# Substitutions in a minibinder against shikimate kinase

The target is shikimate kinase from Actinopolymorpha.

Target sequence: MNTTVLLTGPAGAGKSTVAALWASRGNSQRAFIDVDSLRLLIRAGVALPEHGWTQETQRQWNIGTDLCVAMAQIYEKHDVDCIIDVYAPPTSTPVEGFTDITAELDLRRIILFPSLAVCLERNRRRSRRPLVSDEDMRGNYEDFEWCLRQTAPDHVIDNSNLTLEETVDAIEAELHS

Starting binder: MEEIIQKMSKDELKELILALDREIKAIEASGDKSEEAQKRLKEAKYAFAIALAVLFMLLYYKYFYQRKVKER

Folding the sequences together gives this model.
Amino acid sequence: MNTTVLLTGPAGAGKSTVAALWASRGNSQRAFIDVDSLRLLIRAGVALPEHGWTQETQRQWNIGTDLCVAMAQIYEKHDVDCIIDVYAPPTSTPVEGFTDITAELDLRRIILFPSLAVCLERNRRRSRRPLVSDEDMRGNYEDFEWCLRQTAPDHVIDNSNLTLEETVDAIEAELHS
Amino acid sequence: MEEIIQKMSKDELKELILALDREIKAIEASGDKSEEAQKRLKEAKYAFAIALAVLFMLLYYKYFYQRKVKER
């Protein structure tokens, strides 16, 4: 029986790097699904919400989620472990009419939530001129933190003072608890 | 209800989520098991879930999508 992990957190939390190491380090076959990459596959006709969240915006969102679920289900069928790097609510209740990764899969949810300072530092290191300003990084962090307060989820890892290896060790501990 | 929530701004969604959380907690604290109270509880929880999901979809496009497009 495989293990499916959903890994989420604010911008700059290190989700992609952590997911990649978790997948490469295990004693079993492990796959890494980067949901952002799936959402970017539609190259033209993108229905961005800046002019309103339309039915087409929702449809394209659902396509990305459906692709992720299908991939994870194929890995499950073949007894391959899977980690999903996704920007998702810290908790969710299944909602009819909305495609949600957690509604479709038997998974373990893990949230990376380091300090704001760590998120800012990691963002600055990604390029000499970061694509996301410190102001936008702070906004994202505050919005994510607000959501954590409203939902009070389990399985939150503060990786502010953890190395990458230690963060993966903490994830393994959560999975076996 | 989904169409109405989908048209809300980030700030409107946060206000709705707060209002729904207060209503859910009030009903749960009251211990009211009447059909009317339980129906309202179910509806409030459903709206909360929709509002939270829509909020995160908006946050994704605000904070992640443009960066990823430029990184391509």
């Amino acid at each position: 029986m495989n293990t499916t992990v959903l890994l989420t957190g604010p911008a700059g939390a290190g989700k992609s790097t952590v997911a990649a190491l978790w997948a490469s380090r295990g004693n079993s076959q492990r796959a890494f699904i980067d949901v952002d990459s799936l959402r970017l596959l539609i190259r033209a006709g993108v229905a961005l919400p800046e002019h309103g969240w339309t039915q087409e915006t929702q449809r394209q969102w659902n396509i990305g989620t459906d692709l992720c679920v299908a991939m994870a289900q194929i890995y499950e069928k073949h007894d391959v472990d899977c980690i999903i790097d996704v920007y998702a609510p810290p908790t969710s209740t299944p909602v009819e009419g909305f495609t949600d990764i957690t509604a479709e899969l038997d998974l373990r949810r893990i949230i990376l939530f380091p300090s704001l300072a760590v998120c800012l530092e990691r963002n600055r290191r990604r390029s000499r001129r970061p694509l996301v300003s410190d102001e936008d990084m702070r906004g994202n962090y505050e919005d994510f933190e607000w959501c954590l307060r409203q939902t009070a989820p389990d399985h939150v890892i503060d990786n502010s003072n953890l190395t990458l290896e230690e963060t993966v060790d903490a994830i393994e501990a959560e999975l076996h608890s | 209800m989904e169409e109405i929530i989908q048209k809300m701004s980030k700030d409107e969604l946060k206000e709705l989520i707060l209002a729904l959380d207060r209503e859910i907690k009030a009903i749960e604290a009251s211990g009211d098991k009447s059909e009317e109270a339980q129906k309202r509880l179910k509806e409030a929880k459903y709206a909360f879930a929709i509002a939270l999901a829509v909020l995160f979809m908006l946050l994704y496009y605000k904070y992640f999508y443009q960066r990823k497009v430029k990184e391509r």

Every structure and binding outcome here is computed, not measured.

## Y63S and F64I: Y63->S/F64->I

In binder helix 3, Y63 touches target D136, G139 and N140 and hydrogen-bonds to D143, while binder F64 meets target A11 and Y87. Is Y63->S/F64->I predicted to outperform the starting design, our first incumbent?

Prediction: No, it underperforms. Serine keeps only target D136, isoleucine trades Y87 for N140, and the binder shifts. Serine is probably too short to deliver its hydroxyl where tyrosine does.

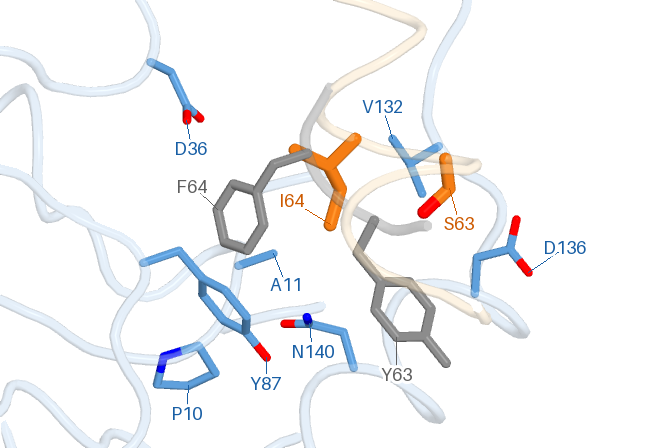
Y63->S/F64->I, with old side chains gray, new ones orange, and target residues including A11, Y87, D136 and N140 blue. These views use one predicted model apiece and draw its polar contacts as dashes; the discussion ignores those that don't recur across predictions.

## Y65->E/R67->I

Further along helix 3, Y65 rests on target L40 and L48, and binder R67 touches target L131, V132 and the similarly charged R126. Should we expect better or worse binding after Y65->E/R67->I?

Prediction: Far worse. Glutamate loses target L40 and sits near the negative E50, while isoleucine finds no lasting contact. Lost nonpolar packing and new repulsion may both contribute.

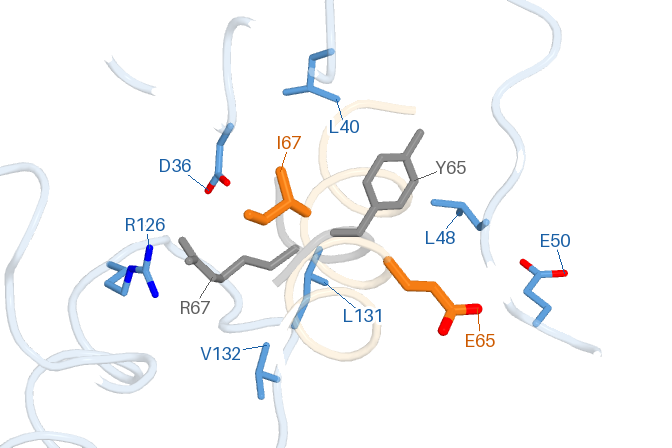
Y65->E/R67->I with target L40, L48, E50 and R126.

## E2->L/L58->I

Binder E2, in helix 1, grazes target E96, while L58, in helix 3, lies against target P49 and W53. Is E2->L/L58->I modelled as a stronger or weaker binder than the incumbent?

Prediction: Neither, about on par, so the incumbent stays. The new leucine only brushes the target, and isoleucine makes no steady contact, suggesting that the packing of binder L58 is dispensable.

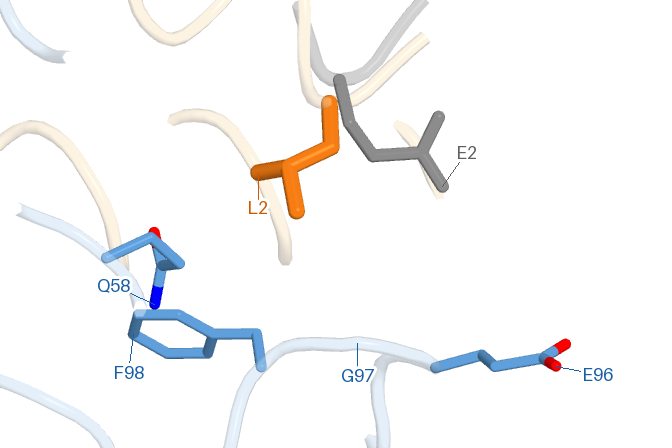
E2->L with target Q58, E96, G97 and F98.

## A49->S/A53->G

In binder helix 3, A49 touches target T93, and A53 only skims target P89 and F98. Is A49->S/A53->G predicted to improve on the incumbent?

Prediction: No, it is roughly equal, and is not kept. Serine touches target T93 and P94, glycine remains marginal, and binder Y46 leaves target V95. These alanines seem to contribute little.

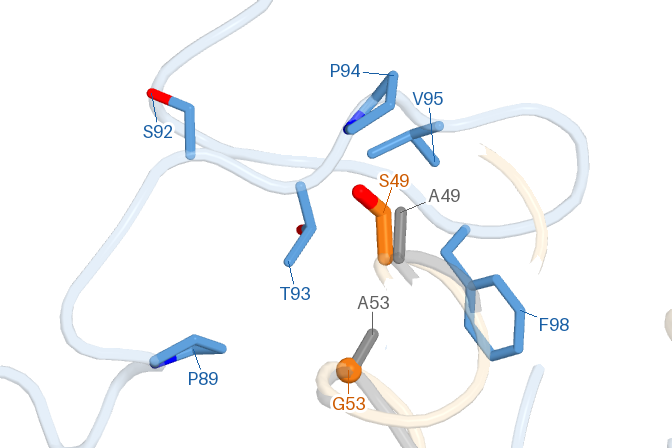
A49->S/A53->G with target P89, T93, P94 and F98.

## L52->I/Y61->W

On the same helix, L52 contacts target P89, and Y61 nestles among target L48, P49, W53 and W61. Does L52->I/Y61->W raise, lower or preserve predicted binding?

Prediction: It lowers it. Isoleucine moves to target T151, and the new tryptophan keeps only L48 and P49. The larger ring may fit poorly beside the two target tryptophans, though either substitution could be responsible.

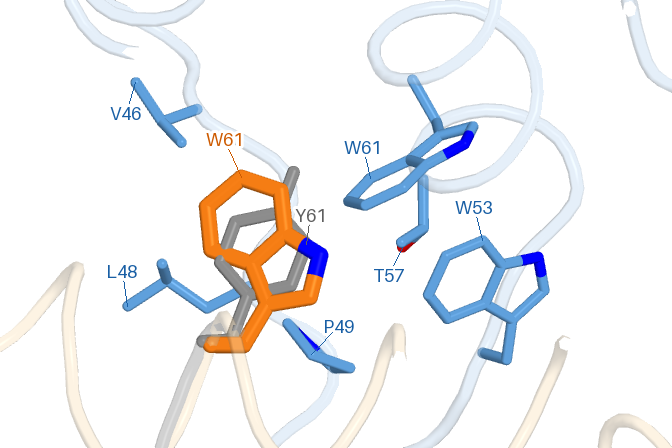
Y61->W with target L48, P49, W53 and W61.

## I50->T/M57->H

Binder I50 touches target V95, while M57, also in helix 3, lies among target W53, W61 and F98. Is computed binding lower or higher after I50->T/M57->H?

Prediction: Lower. Those contacts survive, and histidine even adds a hydrogen bond to target W61, so contacts alone do not explain it. Burying polar groups against these nonpolar surfaces may carry a cost.

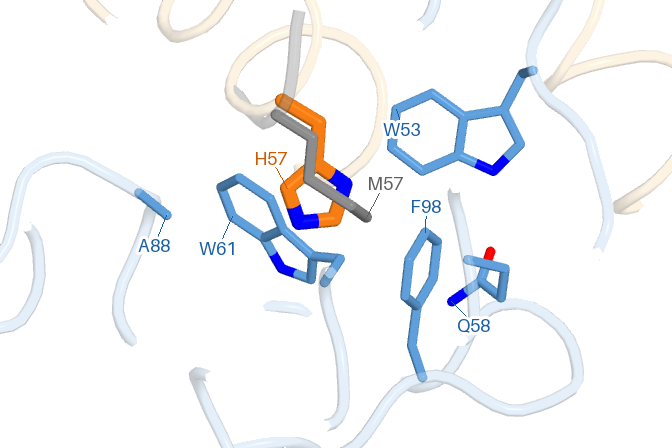
M57->H with target W53, W61 and F98.

## Y60->G/R72->W

Y60, in binder helix 3, hydrogen-bonds to target D36 and touches R39, W61 and Y87. The binder's terminal R72 hydrogen-bonds to the backbone of target L40, beside R43. Is Y60->G/R72->W expected to outperform the incumbent?

Prediction: No, it underperforms badly. Glycine scarcely reaches target Y87, and tryptophan touches L40 and R43 without the hydrogen bond. Removing the tyrosine probably leaves a cavity, and glycine may also loosen the helix.

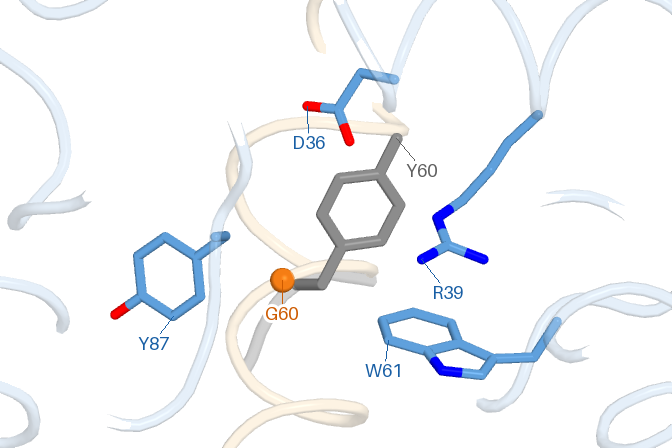
Y60->G with target D36, R39, W61 and Y87.

## F56->Q/F64->V

F56, in binder helix 3, covers the target loop from Y87 to P90, plus F144 and C147. Binder F64 meets target A11 and Y87. Would modelled binding be better or worse after F56->Q/F64->V?

Prediction: Better, and this design becomes the incumbent. Glutamine lies along target A88, P89 and T91 and hydrogen-bonds to the P89 backbone, while valine retains Y87. Binder L52 and L55 also find new partners. An amide may suit this loop by satisfying a backbone carbonyl, although neither substitution is tested alone.

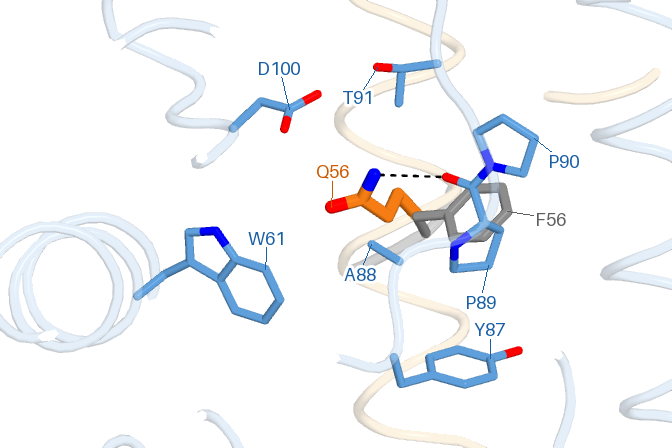
F56->Q with target Y87, A88, P89, P90 and T91.

## M57->F/R72->K

Binder M57 still sits among target W53, W61 and F98, and binder R72 touches target L40 and R43. Is M57->F/R72->K predicted to be stronger or weaker than the new incumbent?

Prediction: Much weaker. Phenylalanine adds target Y87 and P89, but lysine has no stable partner, the binder shifts, and its K14 loses a salt bridge to target D143. The rigid ring may displace the helix, or the tail may need arginine's hydrogen bond.

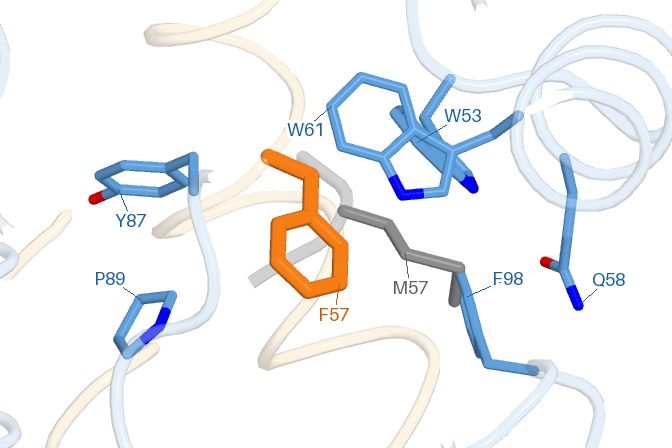
M57->F with target W53, W61, Y87, P89 and F98.

## Q6->K/I50->L

Q6, in binder helix 1, touches target W53 and F98 and hydrogen-bonds to Q58. Binder I50 now contacts target V95 and F98. Is Q6->K/I50->L a predicted improvement?

Prediction: Yes, an improvement, and both substitutions join the incumbent. Lysine keeps target W53 and the bond to Q58, leucine keeps V95, and both leave F98. The contacts offer no clear explanation for the gain.

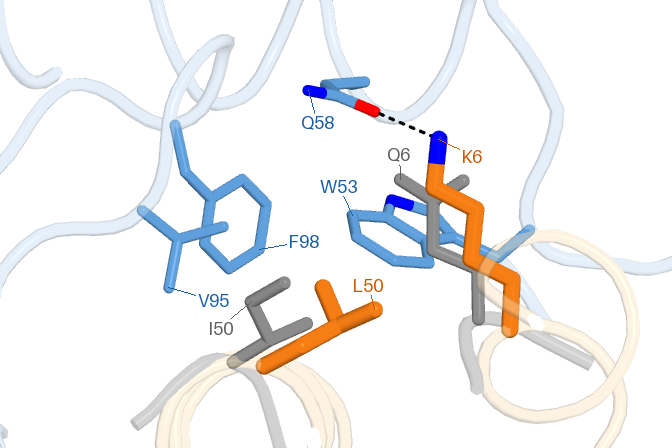
Q6->K/I50->L with target W53, Q58, V95 and F98.

## K14->A/M57->Y

K14, in binder helix 2, forms a salt bridge with target D143 and leans on W146. Binder M57 touches target W53, T57, W61 and F98. Does K14->A/M57->Y raise, lower or preserve computed binding?

Prediction: It lowers it sharply. Alanine loses both partners, tyrosine reaches target Y87 and P89, and the binder shifts, parting its K10 from target D143 too. The resemblance to M57->F suggests that a large ring here disturbs the fit, though the missing lysine could matter as much.

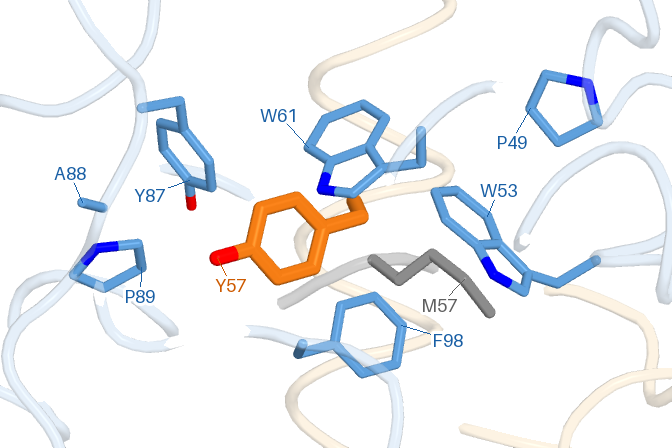
M57->Y with target W53, W61, Y87, P89 and F98.

## K10->W/Y60->H

K10, in binder helix 2, pairs with target D143, and binder Y60 rests against target R39, W61 and Y87. Is predicted binding lower or higher after K10->W/Y60->H?

Prediction: Lower. Tryptophan hardly reaches target D143, and histidine exchanges Y87 for D36. The lost salt bridge and reduced aromatic packing are both plausible causes.

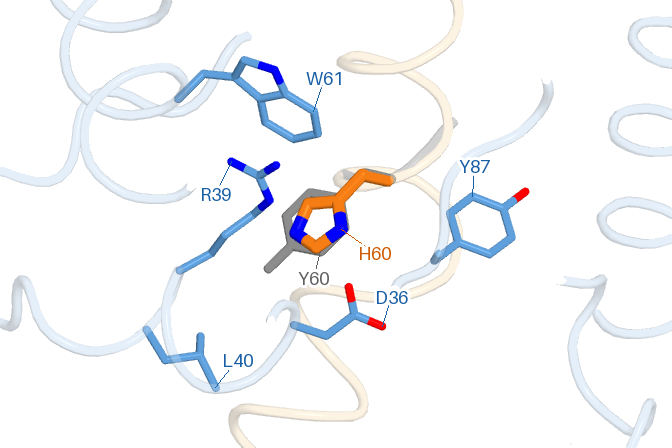
Y60->H with target D36, R39, W61 and Y87.

## Y63->F/V64->H

Binder Y63 now hydrogen-bonds to target D143 and the G139 backbone, while its neighbor V64 touches target Y87. Is Y63->F/V64->H expected to outperform the incumbent?

Prediction: No, it falls far short. Phenylalanine finds other packing, including target V132 and M137, but loses both hydrogen bonds. Histidine gains one to target D36. With the earlier serine result, this suggests that a precisely placed hydroxyl matters, although position 64 changes both times.

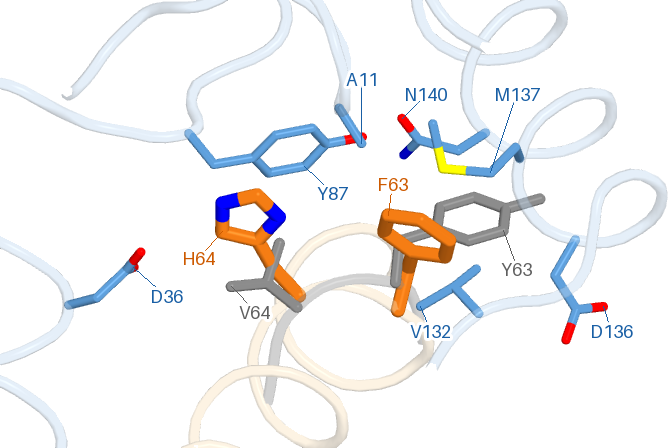
Y63->F/V64->H with target D36, Y87, V132, M137 and N140.

## A53->L/M57->Q

In binder helix 3, A53 now touches target F98, and M57 meets target W53, T57, W61 and F98. Should we expect better or worse binding after A53->L/M57->Q?

Prediction: Neither, it should be similar, and the incumbent stays. Leucine adds target T91 and V95, while glutamine keeps all three aromatic partners. A flexible chain of about methionine's size may suffice, unless leucine's extra packing masks a loss.

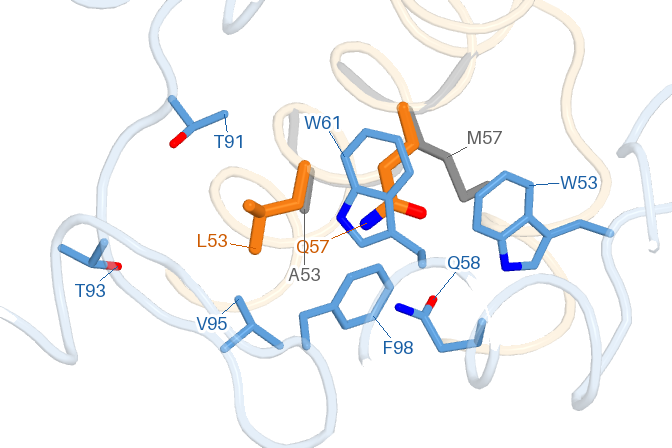
A53->L/M57->Q with target W53, W61, T91, V95 and F98.

## K6->R/R72->E

Binder K6 touches target W53 and hydrogen-bonds to Q58, while binder R72 holds the backbone of target L40, near R43. Is K6->R/R72->E modelled as stronger or weaker than the incumbent?

Prediction: Far weaker. The new arginine adds hydrogen bonds to the backbones of target W53 and E96, but glutamate makes no lasting contact, despite having the opposite charge to target R43. The binder shifts and loses both salt bridges to target D143, which probably outweighs the new bonds.

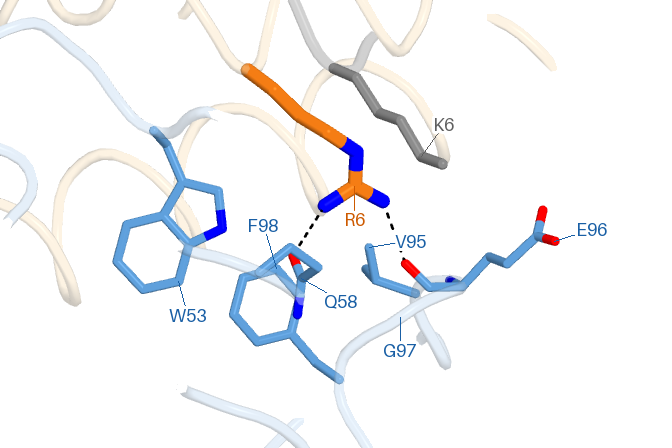
K6->R with target W53, Q58 and E96.

## The final design and what the target wants

The best design carries Q6->K/I50->L/F56->Q/F64->V. It is predicted to bind far better than the start, with a confidently modelled interface.

Final sequence: MEEIIKKMSKDELKELILALDREIKAIEASGDKSEEAQKRLKEAKYAFALALAVLQMLLYYKYVYQRKVKER

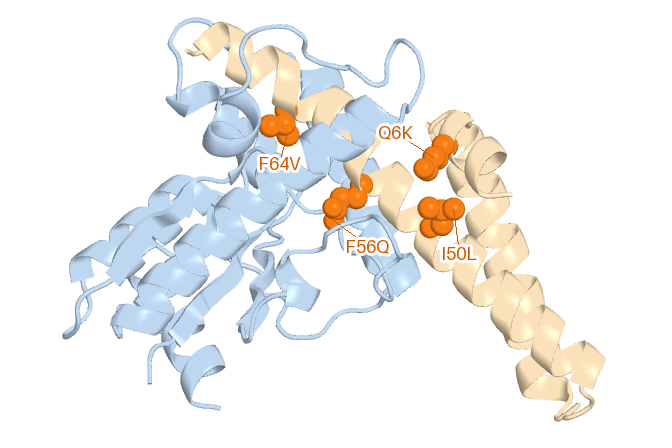
The final complex, with the target pale blue, the binder pale orange and the substituted side chains as orange spheres.

The predictions favor an interface carried by binder helix 3, though paired substitutions make each preference an inference. They favor tyrosines at 60 and 61 against the target's aromatic residues, at 63 for hydrogen bonds to target G139 and D143, and at 65 against target L40 and L48. Glutamine at 56, bonding to the target's loop backbone, does well with valine at 64, as does leucine at 50 with lysine at 6. Position 57 appears to suit a flexible side chain.

Beyond that helix, the predictions favor binder lysines at 10 and 14 facing target D143, and arginine at 72 reaching the backbone of target L40. They disfavor rings at 57, removing the tyrosines, and added contacts that come with a shifted binder and broken salt bridges.